# Substitutions in a nanobody against an ArsR family regulator

The target is an ArsR family transcriptional regulator from Pseudomonadota.

Target sequence: MKNIENLYKSASKAETKLKSLANSNRLMLLCLLQDAPKDVSSLVTASGLSQSVVSQHLAKLKEADVVTADKEGKSIIYKITDPVTLSILSSLYLAYCYPN

Starting nanobody, numbered sequentially rather than by an antibody scheme: QVQLQESGGGLVQAGGSLRLSCAASGSISSIGAMGWYRQAPGKQRELVAVIFRRTEAYADSVKGRFTISRDNAKNTVYLQMDSLRPEDTAVYYCNALAKNPQIKLYWGQGTQVTVSS

A model of the two together, with the target as the first chain:
């Protein structure tokens, strides 16, 4: 009984994390941030998404503690800071992006 | 198969530094994320740091004190541990996620780090 209850609590935490990543635009932005921390304008240029779409998705990622936003000069720089997310991205990269 | 070998553990006084290394060998066609975990006696294994491509991230308990880095030419990951505290005492394990051709998670044997007060 207690082990099952703890399993459900762990599953709920995992569900929240996975839901934060379950969007192709958010996954694309995370792939771009893998290369380097970037501001919104750099992500717009690299992704081809509108600034409003990029900003909305970054806000969701920040709320989920997947990325942090830091002011550097006049720019706000986003960076992946969640090691669980990095591990998930690695699995997805190996499965879907890396040639067999 | 991929084999992981940790080294660099030992006994150090609080406030000191250690550098752990973990070399990957074997059938290394594709390695994704590499990481460091630790397990103190009687506790669950906990995540310390992960590096994947050009991004690294840390557990809150070590942020600012530990630095993970990777030498891709040597397939080696490092953990620089500064400002060590007695609560950092644990067996440190490295791991790697690799595809060959199935995706598997590989673990090293662990290296003991003991921080004396």
């Amino acid at each position: 009984m207690k082990n099952i209850e703890n399993l459900y609590k762990s599953a709920s935490k995992a569900e929240t994390k996975l839901k934060s990543l379950a969007n192709s635009n958010r996954l694309m932005l995370l792939c771009l941030l893998q290369d380097a921390p970037k501001d919104v304008s750099s992500l717009v240029t690299a992704s081809g998404l509108s600034q409003s779409v990029v900003s909305q998705h970054l806000a969701k990622l920040k709320e989920a503690d997947v990325v942090t936003a830091d002011k550097e000069g006049k720019s706000i720089i986003y960076k992946i800071t969640d090691p669980v997310t990095l591990s998930i991205l690695s699995s997805l990269y190996l499965a879907y992006c890396y040639p067999n | 198969q991929v084999q992981l070998q940790e080294s660099g553990g030992g006994l150090v006084q609080a406030g000191g530094s250690l550098r752990l290394s973990c070399a990957a060998s074997g059938s290394i066609s594709s390695i994704g994320a590499m990481g460091w975990y630790r397990q103190a006696p009687g506790k669950q294994r906990e995540l310390v740091a992960v590096i994947f491509r050009r991004t690294e991230a840390y557990a809150d308990s070590v942020k600012g004190r530990f630095t993970i880095s990777r030498d891709n030419a040597k397939n080696t990951v490092y953990l620089q541990m500064d400002s060590l505290r007695p609560e950092d005492t644990a067996v440190y394990y490295c791991n790697a996620l690799a595809k060959n051709p199935q995706i598997k998670l590989y673990w090293g044997q662990g290296t003991q780090v003991t921080v004396s007060s």

All structures and effects on binding described here come from computed models of the complex, not from measurements.

## Trial 1: L97N and I103V

Both substitutions lie in the nanobody's CDR3, where L97 rests against target S90, S91 and L94, and I103 against target L94 and A95. Predicted affinity is higher, and this design replaces the start as the reference for comparison.

N97 still touches target L94 and adds hydrogen bonds to both serines and the S91 backbone, while V103 keeps the isoleucine's partners. An amide probably suits these helix hydroxyls better than a hydrocarbon does, although the two substitutions are not tested separately.

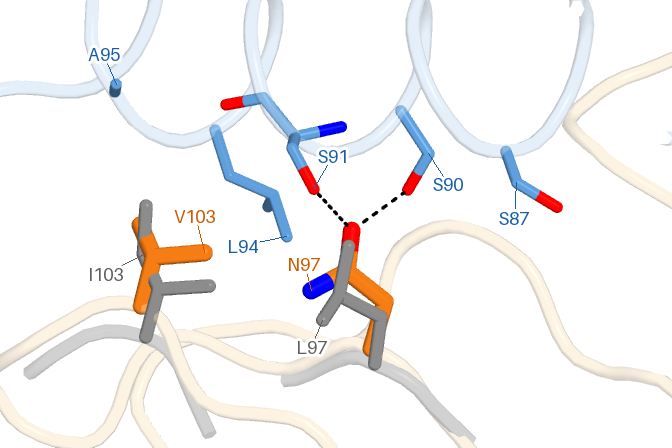
L97N and I103V near target S90, S91, L94 and A95, with old side chains gray, new ones orange and target residues blue. Each close-up shows one of several predicted models, with close polar atoms joined by dashes; the text follows the consensus of the predictions, so the two can differ.

## Trial 2: N97K and V103L

Lysine replaces the serine-bonding N97, and leucine replaces V103 beside target L94 and A95. The variant underperforms in silico.

K97 hydrogen-bonds to target S87, S90 and S91, and L103 trades target A95 for S91. Elsewhere, losses include the backbone hydrogen bond from binder A33 to target S90. The longer side chains may find their partners at the expense of neighboring contacts.

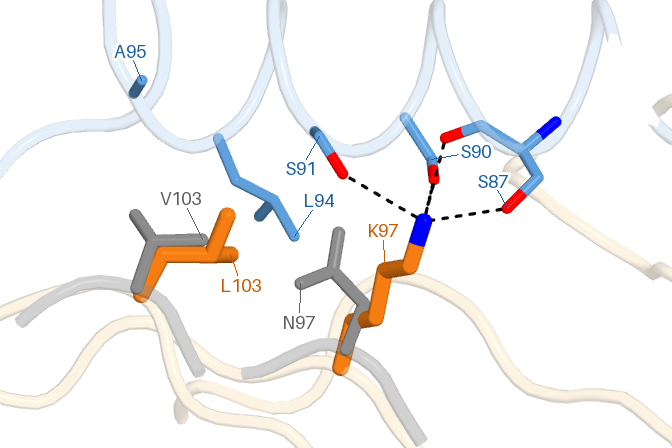
N97K and V103L with target S87, S90, S91, L94 and A95.

## Trial 3: S30G and G32L

In CDR1, S30 lies against target Y98, while G32 only grazes target S90 and L94. Substituting both is predicted to destabilize the complex greatly.

G30 hardly reaches Y98, and L32 finds no lasting partner. Binder I31 picks up Y98, but binder A33 loses its bond to S90, suggesting that the loop shifts to accommodate leucine.

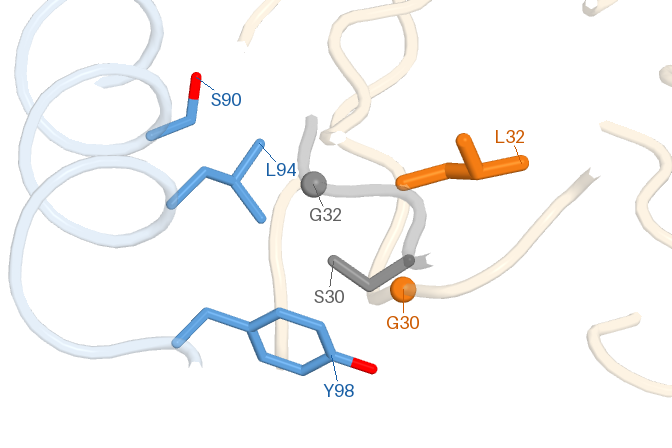
S30G and G32L beside target S90, L94 and Y98.

## Trial 4: S30R and E56D

Binder S30, against target Y98, now becomes arginine. In CDR2, E56, which just brushes target I80 and L86, shortens to aspartate. The result is expected to be a stronger binder and becomes the reference.

R30 reaches target L94 as well as Y98, while D56 remains peripheral. Arginine's long side chain may cover more of this nonpolar surface, though a contribution from D56 cannot be excluded.

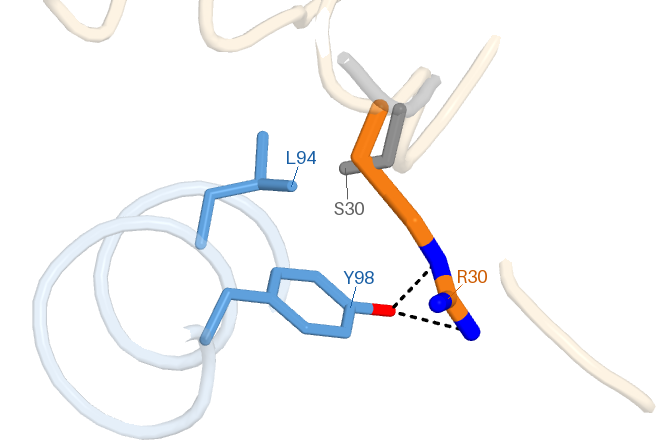
S30R with target L94 and Y98.

## Trial 5: G32Y and R54K

Both binder positions make only faint contact, G32 with target S90 and L94, and R54 in CDR2 with target Q34 and D35. Predicted affinity is much lower.

The model yields no reliable placement of the nanobody, so there are no new contacts to interpret. Crowding at position 32 would agree with trial 3, but remains a guess.

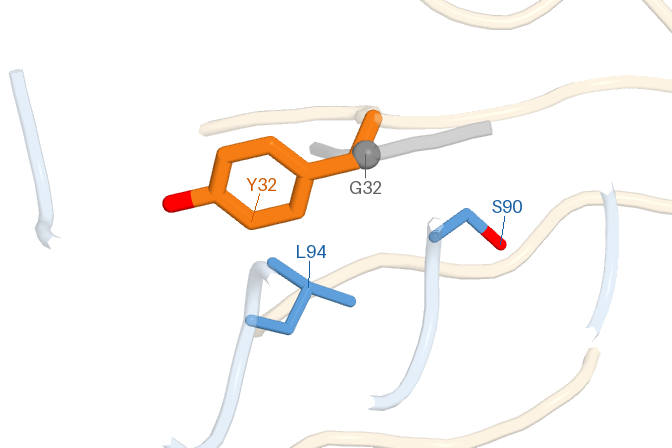
G32Y near target S90 and L94.

## Trial 6: G32A and K99P

Alanine adds just a methyl group to binder G32, near target S90 and L94. Proline replaces CDR3 residue K99, which leans on target L94 and hydrogen-bonds to the backbones of L94 and Y98. A weaker binder is expected.

Both new residues touch L94, and the proline also meets Y98, but it cannot donate lysine's hydrogen bonds. Bonds from binder A33 to target S90 and binder N97 to target S91 also disappear. The added packing apparently fails to repay these losses.

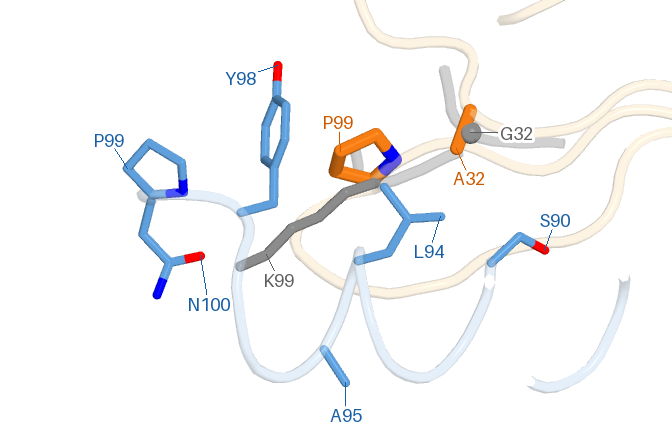
Binder K99P and G32A with target S90, L94, A95 and Y98.

## Trial 7: F52Y and V103E

F52 in CDR2 nestles among target Q34, L89, S90 and Y93, and binder V103 covers target L94 and A95. The pair of substitutions underperforms badly in silico.

Y52 gains target L86 but loses Y93, and E103 loses A95. Placing a hydroxyl or a charge against largely nonpolar surface probably costs hydration without supplying a hydrogen bond in return.

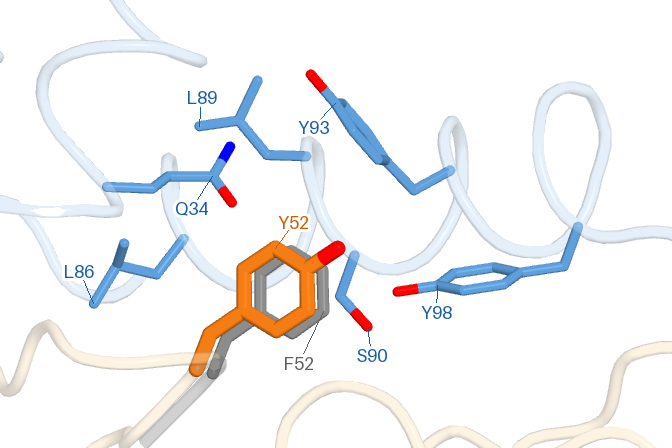
F52Y among target Q34, L86, L89, S90 and Y93.

## Trial 8: R53T and V103F

Threonine replaces CDR2 residue R53, which skims target Q34 and Y93, and phenylalanine replaces V103 on target L94 and A95. Predicted affinity falls sharply.

T53 hydrogen-bonds to the Q34 backbone. F103 exchanges A95 for target S91, whose backbone loses its bond to binder N97. The bulky ring may disturb that neighboring polar contact.

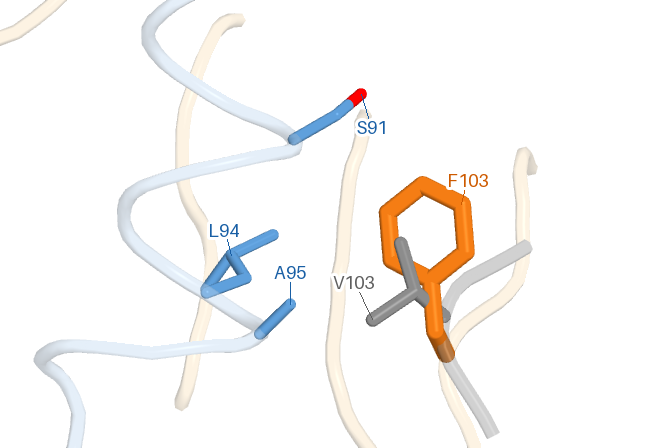
V103F beside target S91, L94 and A95.

## Trial 9: A33Y and N97L

A33 in CDR1 bonds to target S90 through its backbone, while binder N97 bonds to target S90 and S91 and touches L94. This variant is expected to be a far weaker binder.

Y33 keeps the backbone bond and presses against target S87 and S90. L97 retains packing but no hydrogen bonds, and binder F52 and V103 lose target L89 and A95, respectively. Lost polar pairing and added bulk may both contribute.

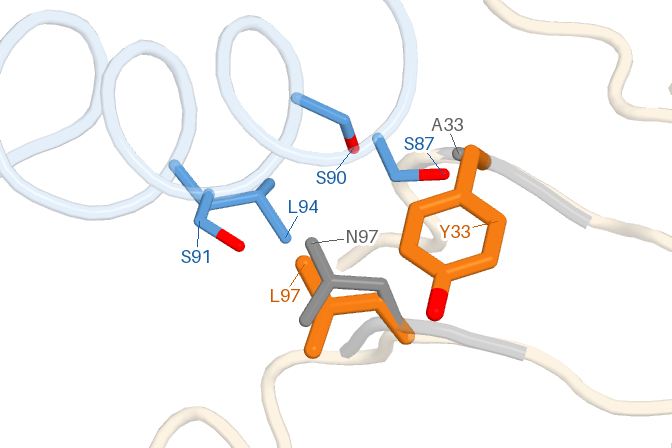
N97L and A33Y with target S87, S90, S91 and L94.

## Trial 10: F52V and V103L

Valine replaces the binder's F52 ring among target Q34, L89, S90 and Y93, while V103, on target L94 and A95, grows to leucine. The complex is predicted to be strongly destabilized.

V52 reaches only target L86, so it seems too small for the site. L103 again swaps A95 for S91, and binder N97 loses its bond to the S91 backbone.

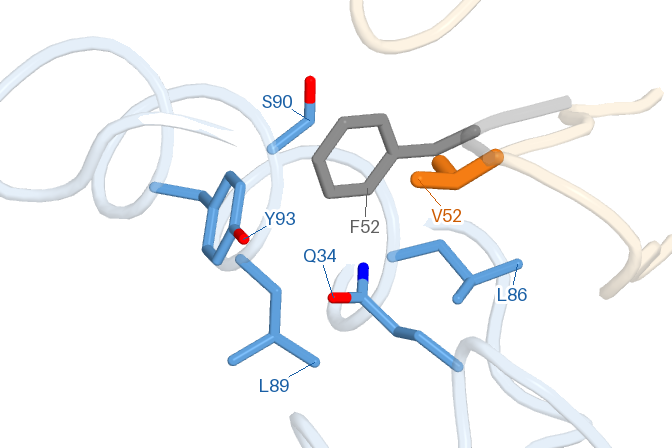
F52V with target Q34, L86, L89, S90 and Y93.

## Trial 11: A33L and V103I

Binder A33, backbone-bonded to target S90, becomes leucine, and V103, on target L94 and A95, reverts to isoleucine. Predicted affinity is lower.

L33 keeps the bond and adds contact with target L86 and S87, while I103 keeps valine's partners. These contacts do not explain the decline: touching more residues need not improve a design.

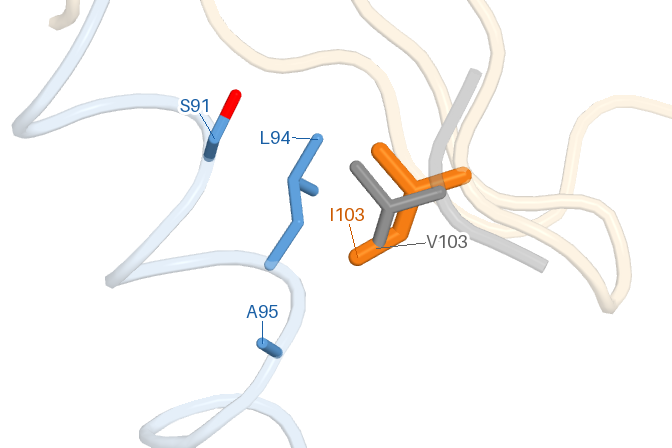
V103I near target S91, L94 and A95.

## Trial 12: Q102G and L105E

Neither Q102 nor L105, both in CDR3, has a consistent partner on the target. With glycine and glutamate in their places, the design outperforms the reference in silico, and both substitutions are carried forward.

G102 still makes no regular contact, and E105 only brushes target S91. The contacts offer no clear explanation, though an effect on loop shape is possible.

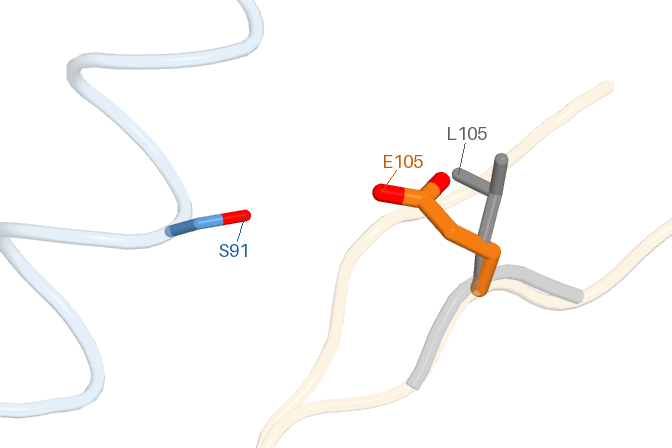
L105E beside target S91.

## Trial 13: S29T and A33V

These CDR1 residues both hydrogen-bond through their backbones, S29 to target Y98 and A33 to target S90. With the branched replacements, predicted affinity is far lower.

T29 touches Y98 without the hydrogen bond. V33 keeps its bond and packs against S90, but binder A57 loses target L86 and binder V103 loses target S91. Branching close to the backbone may alter how the nanobody sits.

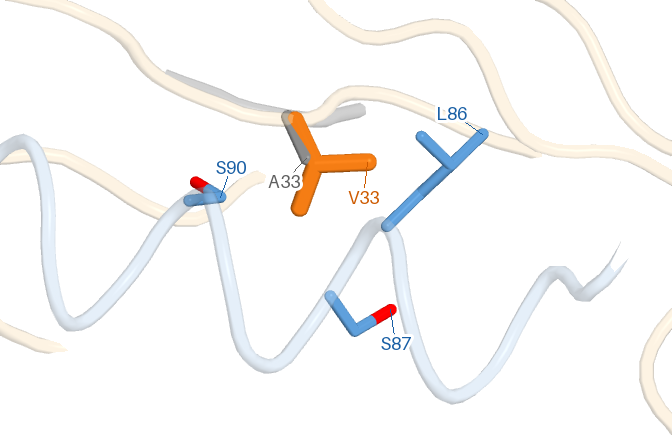
A33V with target L86, S87 and S90.

## Trial 14: R30K and N97L

Lysine replaces binder R30 on target Y98, and leucine replaces N97, the hydrogen-bond partner of target S90 and S91. The substitutions are predicted to destabilize the complex.

K30 keeps Y98 and bonds to the backbone of target P99, and binder R54 gains a salt bridge to target D35. L97, however, merely grazes the helix. Losing asparagine's hydrogen bonds plausibly outweighs those gains.

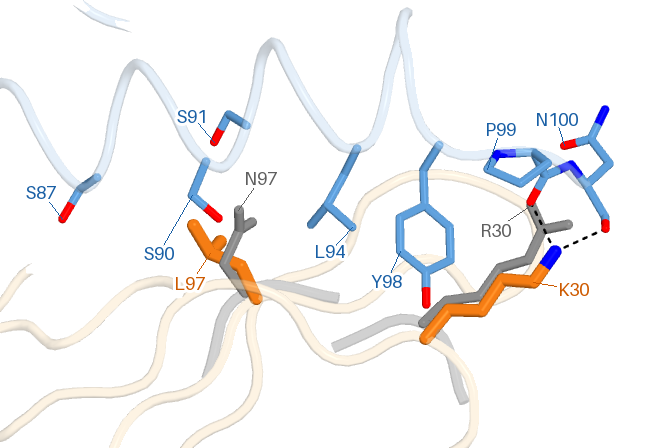
N97L and R30K with target S90, S91, L94, Y98 and P99.

## Trial 15: F52H and Y58D

Within CDR2, F52 contacts target Q34, L89, S90 and Y93, whereas Y58 scarcely meets target T81 and P83. The variant underperforms by a wide margin in silico.

H52 keeps the ring's partners, adds target L86 and hydrogen-bonds to Q34, while binder A57 loses L86. The contacts hardly account for so large a drop. Histidine's polarity or the new charge at position 58 could be responsible.

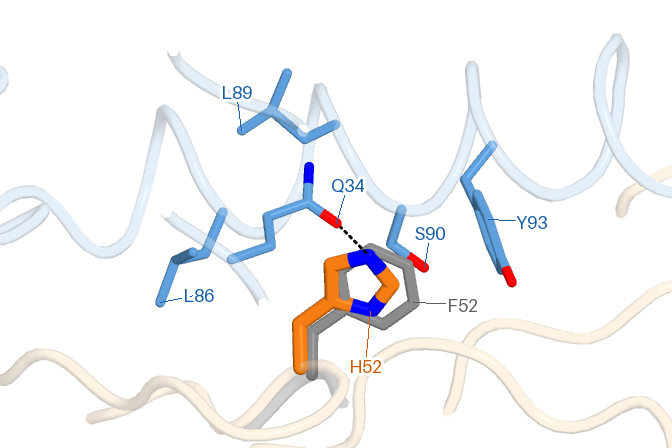
F52H among target Q34, L86, L89, S90 and Y93.

## Trial 16: A57L and V103Y

A57 in CDR2 fits against target T81, D82, P83 and L86, and binder V103 against target S91, L94 and A95. Enlarging both is expected to give a much weaker binder.

L57 gains no new partners, Y103 loses S91, and binder K99 no longer packs against L94. Small side chains may already fill the available room.

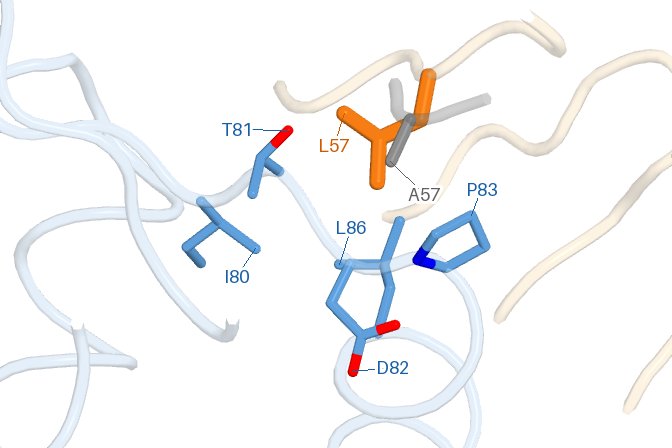
A57L beside target I80, T81, D82, P83 and L86.

## Trial 17: F52L and Y58L

Leucine replaces both binder F52, set among target Q34, L89, S90 and Y93, and binder Y58, at the fringe of target T81 and P83. Predicted affinity drops.

L52 gains target L86 but loses Y93, and L58 stays marginal. Leucine preserves hydrophobicity but probably lacks the reach and flat face of phenylalanine.

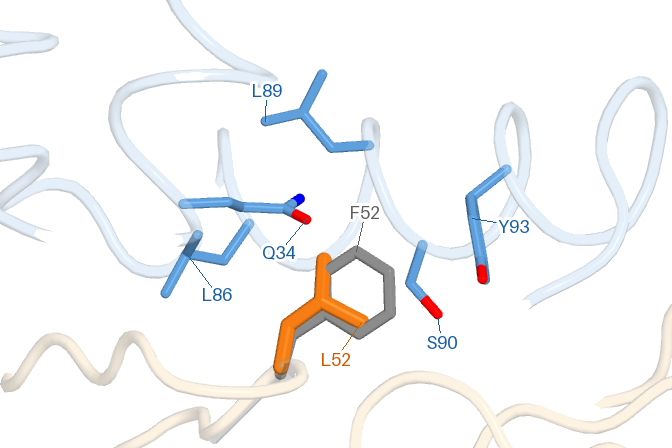
F52L with target Q34, L86, L89, S90 and Y93.

## Trial 18: S29H and F52Y

Histidine replaces binder S29, backbone-bonded to target Y98, and tyrosine again replaces F52 beside target Q34, L89, S90 and Y93. A large destabilization of the complex is predicted.

H29 holds no consistent contact, Y52 again trades Y93 for L86, and binder N97 loses its bond to the target's S91 backbone. The echo of trial 7 suggests that the extra hydroxyl fits poorly, although neither trial isolates it.

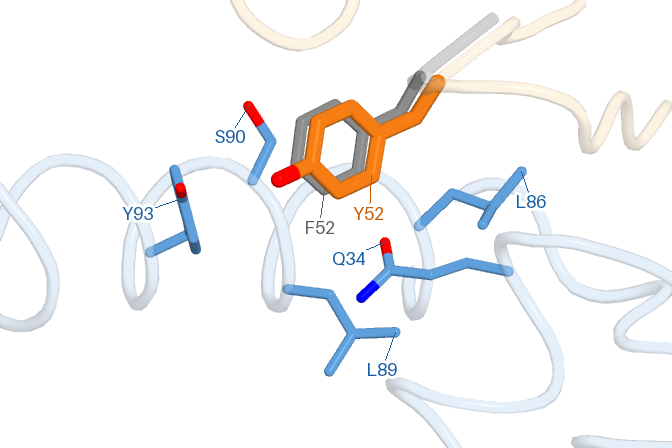
F52Y near target Q34, L86, L89, S90 and Y93.

## Trial 19: Y58E and K99A

Binder Y58 lightly touches target T81 and P83, while binder K99 lies on target L94 and hydrogen-bonds to its backbone. This variant is expected to bind more weakly.

E58 remains peripheral, and A99 touches L94 without the bond. Binder K63 gains a bond to the T81 backbone, while binder A57 loses target L86. As in trial 6, removing lysine's hydrogen-bond donor is a plausible cost.

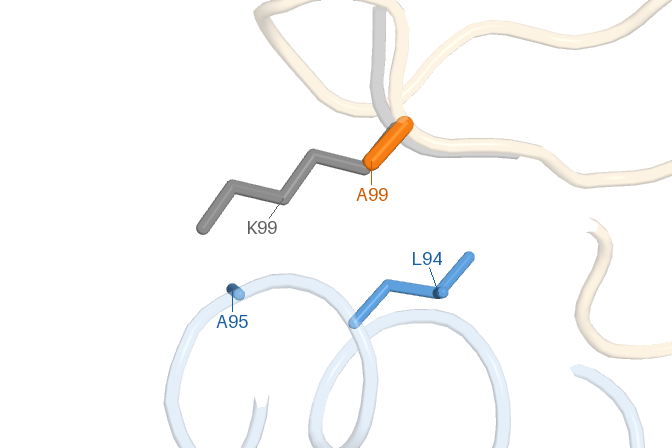
K99A beside target L94 and A95.

## What the predictions favor

The best design is the reference from trial 12, carrying S30R, E56D, L97N, Q102G, I103V and L105E. Its predicted affinity is far higher than that of the start, and its interface is modelled with confidence.

Final sequence: QVQLQESGGGLVQAGGSLRLSCAASGSISRIGAMGWYRQAPGKQRELVAVIFRRTDAYADSVKGRFTISRDNAKNTVYLQMDSLRPEDTAVYYCNANAKNPGVKEYWGQGTQVTVSS

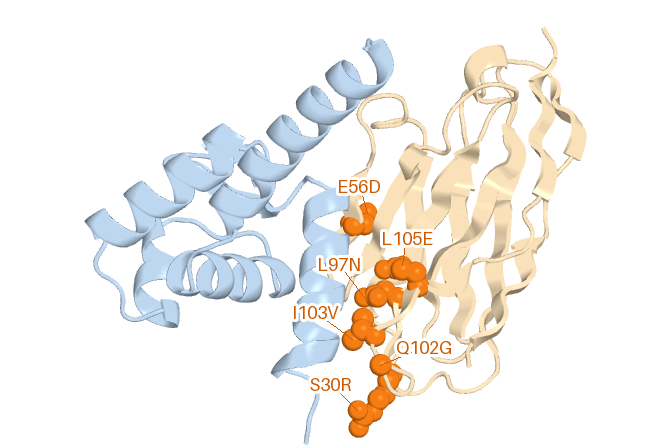
The final complex, with the target pale blue, the binder pale orange and side chains that differ from the start as orange spheres.

Because substitutions come in pairs, preferences at single positions are inferences. The predictions favor a binder that matches the mixed chemistry of the target helix from P83 to A95. Target S90 and S91 are best met by a compact hydrogen-bonding amide, binder N97. The patch around target Q34, L89 and Y93 favors the nonpolar ring of binder F52. Around target L94, binder K99 supplies a hydrogen bond to the backbone and binder V103 a small hydrophobic contact.

On one flank, binder S29 and the long side chain of R30 engage target Y98. On the other, binder L47, V50 and A57 provide nonpolar cover for target P83, while binder T55 bonds to the backbone of target Q34.

The predictions disfavor enlarging binder G32, A33 or A57, placing bulk or charge at position 103, replacing F52, and giving up the hydrogen bonds of S29, N97 or K99. They generally favor preserving this close fit over adding contacts that disturb it.